A nanobody against the Lactobacillus surface layer protein SlpB

The target is SlpB, a surface layer protein of Lactobacillus, and the sequence used here may represent just one domain.

Target: MHIATIYDKNGKATHEPALRAYNTVSVVSDPVTLKDEKGKDAGKFYKLAGKDQYIKVGNVDGTSRSLKHNSYVYKSTGKRRGKTVLKKNSSVTTYGKSFMIAGHQMYRIGENQYVKKANF

Starting nanobody: QVQLVESGGGLVQPGGSLRLSCAASRSLDDFAKMGWYRQAPGKERESVASHGMFGFLVYADSVKGRFTISRDNAKNTVYLQMNSLKPEDTAVYYCTTRDRFSNRESWGQGTQVTVSS

In silico complex, binder last:
């Protein structure tokens, strides 16, 4: 399940429940670069509409990454999803940080679609 | 390649409503982002609303609370419901997509929205 942690205006994670995929959430279109309490770059965020709360751009727009190897697509179970092979040197959009699935660090690329981090 | 066909533009009085449609030639699951930009004469294009992967919606501040983006996956179509229209909303509205596998952006031909007495 894709989730987005809610941050405060200084880019610090809050105690608010994370936003889950498919719960419609409105954000302001112009992302901002937040600074932490020490004035350092804390990253780019979207502001939630009408709230002083923020989520990372990478969880909304994703991150375009190039593949170094022909790559399988996996399900959350760690089993291969279909017969698709993503070609070496092509781009794919990933969402959020990598996490462990069936002994491998993987990036989410879509609903129940994951690619091994080692292929990037 | 994706073909994007916008419809639903027109002339409307201030306070009125219009619903724009954008039919894509491919499944909406192919796109990391699908949404709407607009450009008024003599002005730069600006983002209006977009529908991201996993149901995250993005709106310009100027349209928040008045415009609603939605989609119909069965018809490969994204909609922009525009309520409480103002003369400032007058522009050509473009449907846009970003392919989640190629990162390629595509644009429709645009549909004119005119808000005038």
């Amino acid at each position: 399940m894709h989730i987005a942690t809610i941050y405060d205006k200084n880019g610090k994670a809050t105690h608010e429940p994370a936003l889950r995929a498919y719960n419609t959430v409105s954000v302001v279109s112009d992302p901002v670069t937040l600074k932490d309490e020490k004035g350092k770059d804390a990253g780019k965020f979207y502001k939630l509409a009408g709230k002083d709360q923020y989520i990372k751009v990478g969880n909304v727009d994703g991150t375009s990454r190039s593949l170094k190897h022909n790559s399988y697509v996996y399900k959350s179970t760690g089993k291969r999803r279909g017969k698709t092979v993503l070609k070496k040197n092509s781009s794919v959009t990933t969402y959020g940080k990598s996490f462990m699935i069936a002994g491998h660090q993987m990036y989410r690329i879509g609903e129940n679609q994951y690619v091994k981090k080692a292929n990037f | 390649q994706v073909q994007l066909v916008e419809s639903g533009g027109g002339l409307v009085q201030p306070g009125g409503s219009l619903r724009l449609s954008c039919a894509a030639s491919r499944s909406l699951d192919d796109f990391a982002k699908m949404g709407w930009y607009r450009q008024a004469p003599g002005k730069e294009r600006e983002s209006v609303a977009s529908h991201g992967m996993f149901g995250f919606l993005v709106y310009a501040d100027s349209v928040k609370g008045r415009f609603t983006i939605s989609r119909d996956n069965a018809k490969n179509t994204v909609y922009l419901q525009m309520n409480s229209l103002k003369p400032e909303d007058t522009a050509v509205y473009y449907c846009t997509t970003r392919d989640r596998f190629s990162n390629r952006e595509s644009w429709g031909q645009g549909t004119q929205v005119t808000v005038s007495s």

Numbering runs sequentially along each chain, without antibody conventions. The site combines the target strand T24–V27 and nearby loops, a short helix at N59–D61, and strands around T93 and I109. The nanobody meets it mainly through its CDR2 and CDR3 loops. All structures and binding outcomes here are computed, and none is measured. Each mutant carries swaps in the nanobody and is compared with the parent sequence, the best design so far.

1. The L57K mutant is predicted to roughly match the parent sequence in binding. In CDR2, lysine keeps leucine's contact with target T24 and its backbone hydrogen bond to V25, though the bond to V27 disappears. This position probably contributes mostly through its backbone. The parent stays.

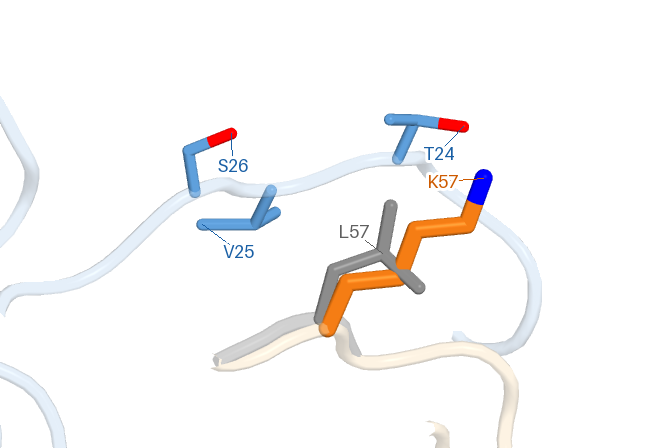
L57K beside target T24, V25 and S26, with the old side chain gray, the new one orange and target residues blue. Each close-up shows one of several predicted models, with close polar atoms joined by dashes; the discussion ignores those that don't recur across predictions.

2. With F54W+V58T+Y59D, the nanobody is expected to bind far less strongly, and no reliable complex emerges. In the parent's CDR2, F54 nestles among target H2, Y95 and R108, V58 touches V27, and Y59 pairs with the target backbone. Added bulk or lost hydrophobic surface could be responsible, but the swaps cannot be separated.

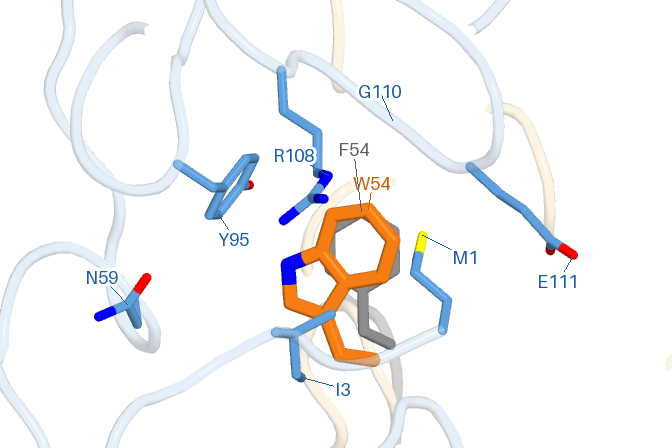
F54W with target residues including Y95, R108 and G110.

3. Evaluated alone, R100Q greatly harms predicted binding. This CDR3 arginine hydrogen-bonds to target T93, Q113 and the backbone of I109, whereas glutamine keeps only the Q113 bond. Binder F54 also loses its hold on target Y22. Arginine's reach and guanidinium donors appear to secure the loop in a way the shorter amide cannot.

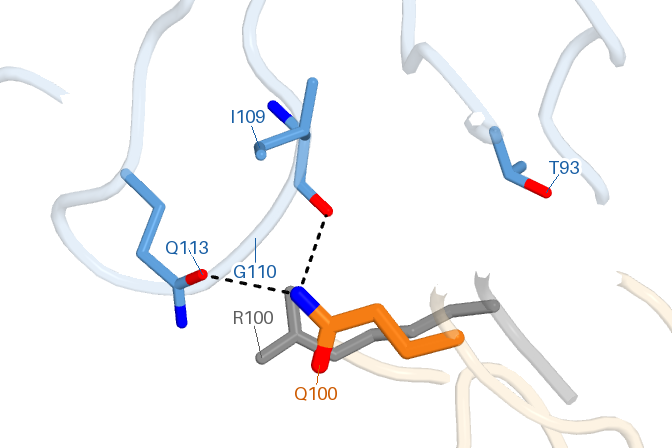
R100Q with target T93, I109, G110 and Q113.

4. In the N103D mutant, modelled recognition is better. The CDR3 asparagine only grazes target S64, while aspartate rests against it and forms a hydrogen bond, plausibly because a carboxylate is a stronger acceptor. Elsewhere, binder K33 gains a bond to target Y46, and F54 and F56 rearrange their contacts, so the benefit may not be purely local. This becomes the parent sequence.

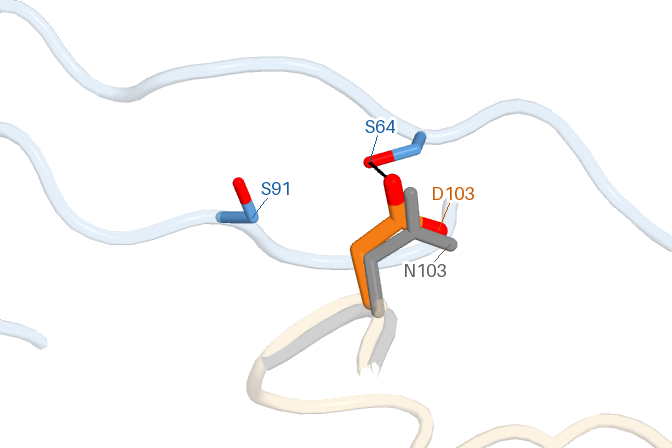
N103D with target S64 and S91.

5. For M53R+L57I+R98S+R100H, predicted affinity is sharply down, with no dependable pose. The parent's M53 lies against target Y95 and L57 pairs with the target strand, while in CDR3, R98 bonds to target T93 and the backbone of D61. Losing R100 would fit mutant 3, although any of these swaps may contribute.

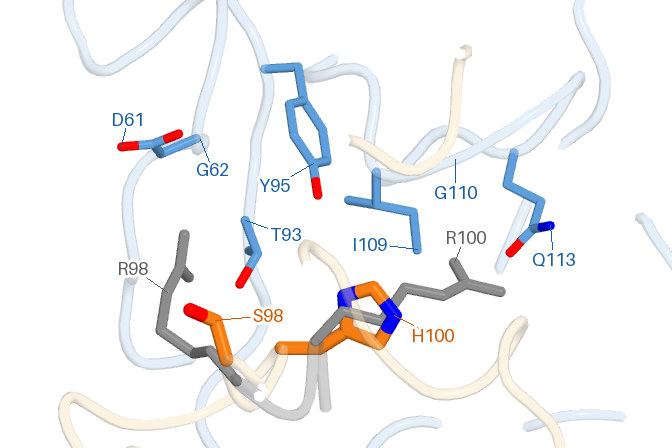
R100H and R98S, laid onto the parent's pose, near target D61, T93, I109 and Q113.

6. Per the model, binding after M53N+G55I+D103E moves steeply downward. N53 adds a bond to the backbone of target N59, and E103 still bonds to S64. In CDR2, isoleucine reaches target I3, A21 and R108, where glycine only skimmed Y22 and N23. However, the pose shifts, and binder A32 and K33 lose contacts. The new contacts seem to come at the expense of the overall fit.

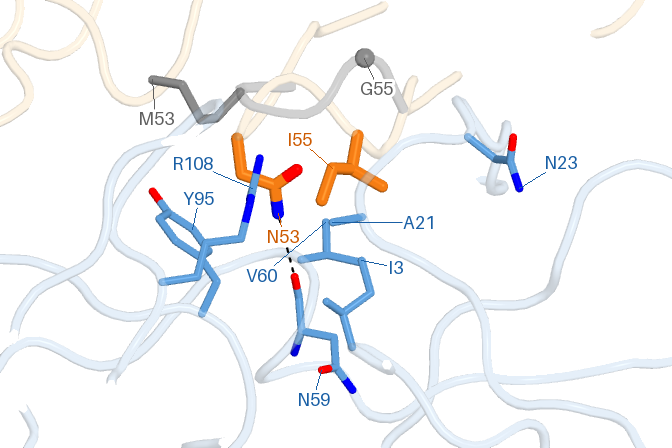
G55I and M53N among target I3, A21, N59, Y95 and R108.

7. The F54A+R100D+F101I mutant falls far short of the parent in predicted binding and finds no convincing pose. Alanine removes the ring lying against target Y95 and R108, aspartate reverses the charge at 100, and isoleucine replaces the CDR3 ring touching target L86 and V92. Each is a plausible cost, and none is isolated.

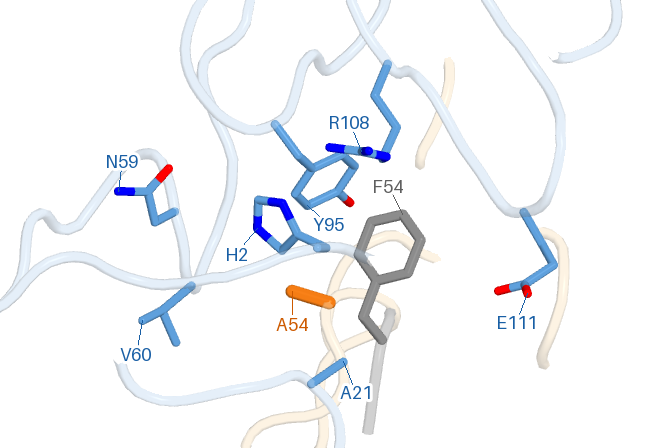
F54A, laid onto the parent's pose, near target H2, Y95 and R108.

8. Given F54L+F56L+R98Y+R100F, the nanobody is expected to bind much more weakly, and its placement is uncertain. CDR2 gives up its rings at 54 and 56, the latter normally against target R20, A21, N23 and V60. CDR3 trades hydrogen-bonding arginines for aromatics. The loss of R100 might suffice to explain the result.

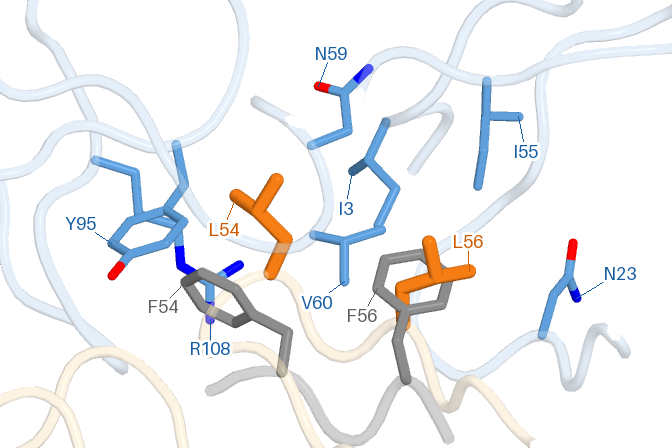
F56L and F54L near target N23, V60, Y95 and R108.

9. The combination A32P+F56Y+R98V+D103L severely hurts computed binding, leaving no trustworthy complex. Proline constrains CDR1 where alanine touches target T93, and tyrosine adds a hydroxyl to the ring at 56. Valine and leucine cannot make the side-chain hydrogen bonds of R98 and D103. The drop belongs to the set and says little about any one member.

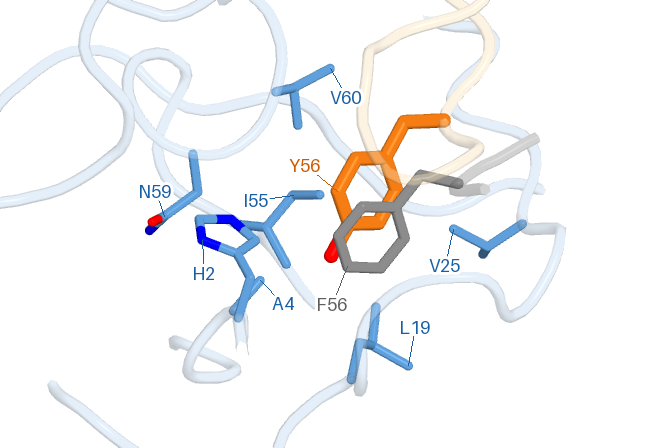
F56Y with target residues including A4, L19 and V60.

10. In the F54M+F56Y+L57K+R98N mutant, predicted recognition improves. Y56 keeps the phenylalanine's contacts, adds target H2 and L19, and hydrogen-bonds to the backbone of A4 and L19, as suits a hydroxyl at the ring's tip. M54 preserves the contacts of F54, K57 retains the strand pairing, and N98 makes no lasting contact. Tyrosine is the likeliest contributor, though it is not isolated here and did not rescue mutant 9. All these swaps enter the parent sequence.

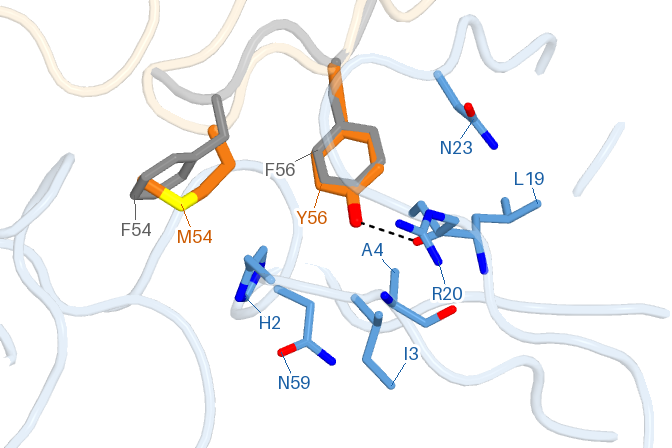
F56Y and F54M with target H2, A4, L19, R20 and N23.

11. For Y56M+D99G+S102L, computed affinity is far lower, and the model settles on no clear pose. Methionine lacks the tyrosine's ring and hydroxyl. In CDR3, D99 only brushes target T93, and S102 is equally marginal at S64 and S91, but extra flexibility or bulk there could still disturb the loop.

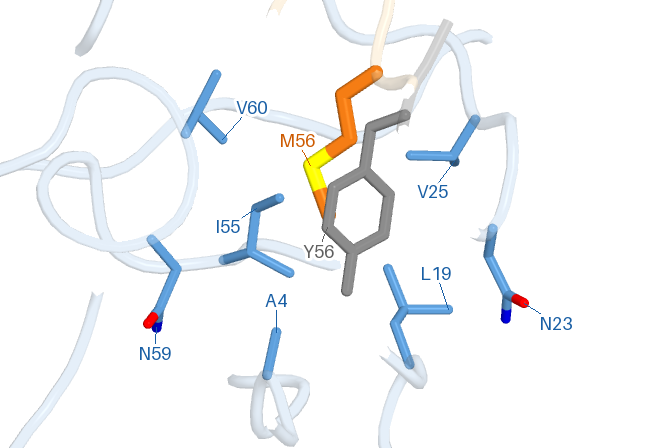
Y56M near target A4, L19, N23 and V60.

12. According to the model, Y56L alone sends binding sharply downward. Leucine retains only the contact with target V60, losing the hydrogen bonds to A4 and L19 and the rest of tyrosine's packing. Contacts gained by binder K57 and D103 do not compensate. Hydrophobicity alone appears insufficient for this pocket.

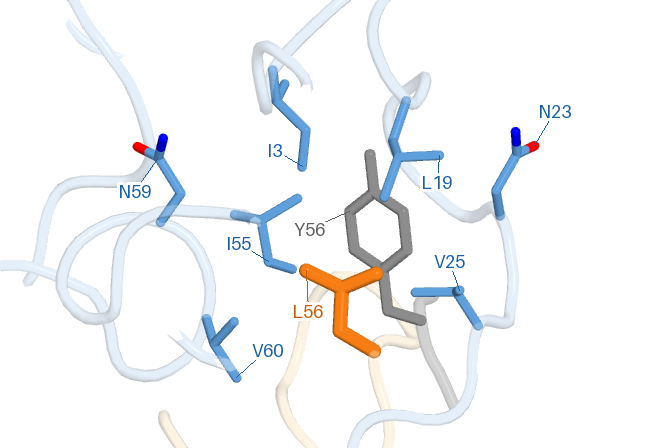
Y56L near target L19, N23 and V60.

13. The Y59F+F101W+S102A mutant is predicted to outperform the parent. F59 keeps tyrosine's contact with target T24 and its backbone bonds to V25 and V27, suggesting that the hydroxyl is dispensable. W101 holds target L86 and V92 and extends to I109, while A102 stays peripheral. Framework S47 of the binder also gains a bond to target D30. The larger ring may cover the hydrophobic patch better, but credit remains shared. This becomes the parent sequence.

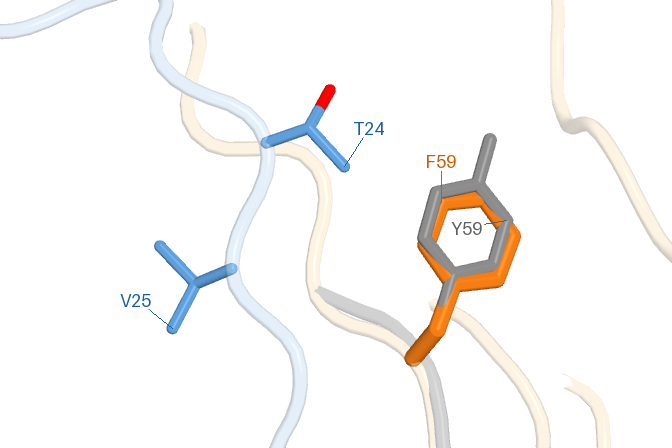
Y59F beside target T24 and V25.

14. With G55S+Y56S+D99T+D103W, binding is expected to be far weaker, and no credible complex forms. Serine at 56 has a hydroxyl but probably cannot reach tyrosine's backbone partners, now target A4, L19 and A21. The other swaps alter the lightly engaged positions 55 and 99 and put a bulky ring beside target S64, so the cause is unresolved.

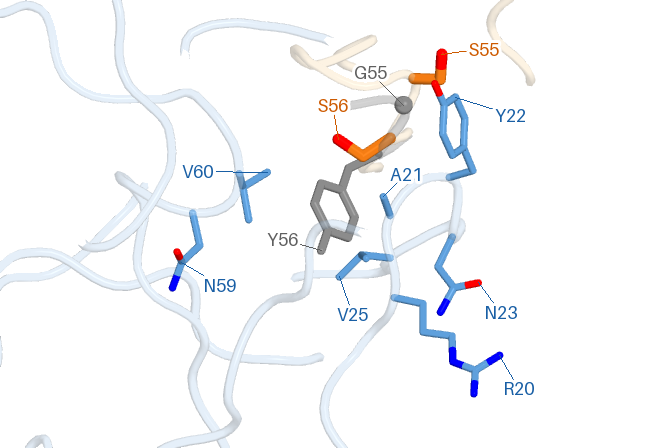
Y56S and G55S, laid onto the parent's pose, near target R20, A21, Y22 and N23.

15. Tested singly, Y56V hurts predicted binding. Valine touches target I3, L19 and V60 but makes none of tyrosine's hydrogen bonds, and binder M54 loses target H2. This again suggests that the pocket favors a long, polar-tipped ring. The penalty is milder than leucine's, though the parents differ and the contacts do not fully explain the gap.

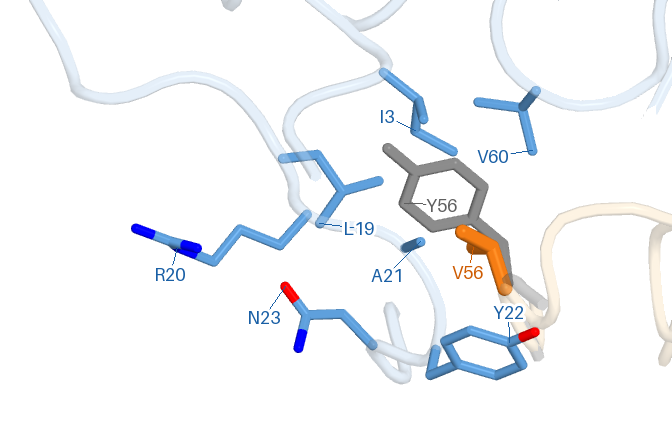
Y56V near target I3, L19, A21 and V60.

16. In the R100V mutant, modelled recognition is much poorer, with no well-defined pose. Valine's short, nonpolar side chain cannot reproduce arginine's bonds to target Q113 and the I109 backbone. Together with mutant 3, this points to a need for both length and hydrogen-bond donors.

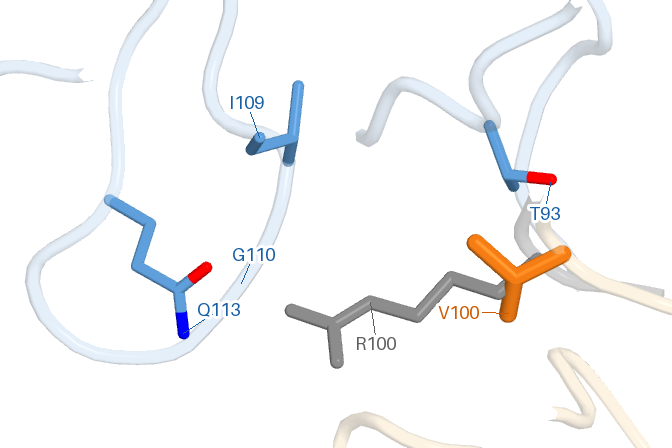
R100V with target T93, I109, G110 and Q113.

17. For G55N+V58P+W101A, predicted affinity drops heavily, and the binding mode is undetermined. Asparagine adds bulk near target Y22 and N23, proline may distort the CDR2 strand beside V27, and alanine strips the ring from L86, V92 and I109. Their separate effects are unknown, and the parent stays.

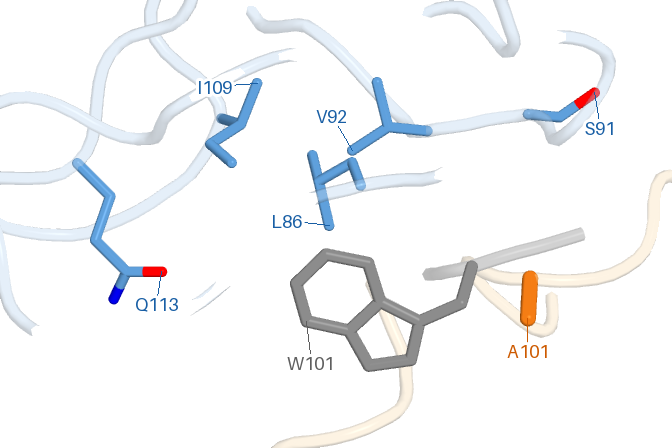
W101A, laid onto the parent's pose, near target L86, V92 and I109.

The best design overall is mutant 13, which carries F54M+F56Y+L57K+Y59F+R98N+F101W+S102A+N103D relative to the start. It is predicted to bind far better than the starting nanobody, with a confidently modelled interface.

Final nanobody: QVQLVESGGGLVQPGGSLRLSCAASRSLDDFAKMGWYRQAPGKERESVASHGMMGYKVFADSVKGRFTISRDNAKNTVYLQMNSLKPEDTAVYYCTTNDRWADRESWGQGTQVTVSS

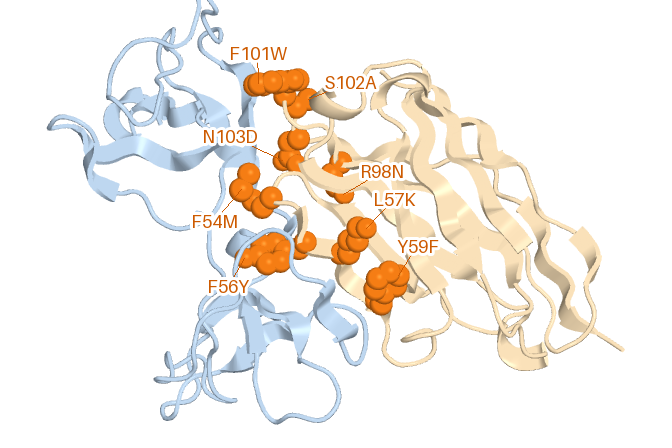
The whole final complex, with the target pale blue, the binder pale orange and side chains that differ from the start as orange spheres.

The predictions favor a binder with two anchors, each supported by single swaps. Tyrosine at binder position 56 fills the pocket by target L19 and V60 and hydrogen-bonds to its backbone. Arginine at 100 links target T93, I109 and Q113. Alongside them, binder residues 57–59 pair with the target's N23–V27 stretch through the backbone, accepting leucine or lysine at 57 and tyrosine or phenylalanine at 59.

Methionine or phenylalanine at 54 suits the surface around target Y95 and R108, and a large aromatic at 101 suits L86 and V92. Aspartate is favored over asparagine at 103, although its hydrogen bond to target S64 does not persist in the final model. Binder K33 keeps a salt bridge to target D61, while arginine at 98 appears dispensable. The predictions most clearly disfavor aliphatic residues at 56 and shorter side chains at 100. Replacing G55 or introducing proline also warrants caution, though that evidence comes only from combined swaps.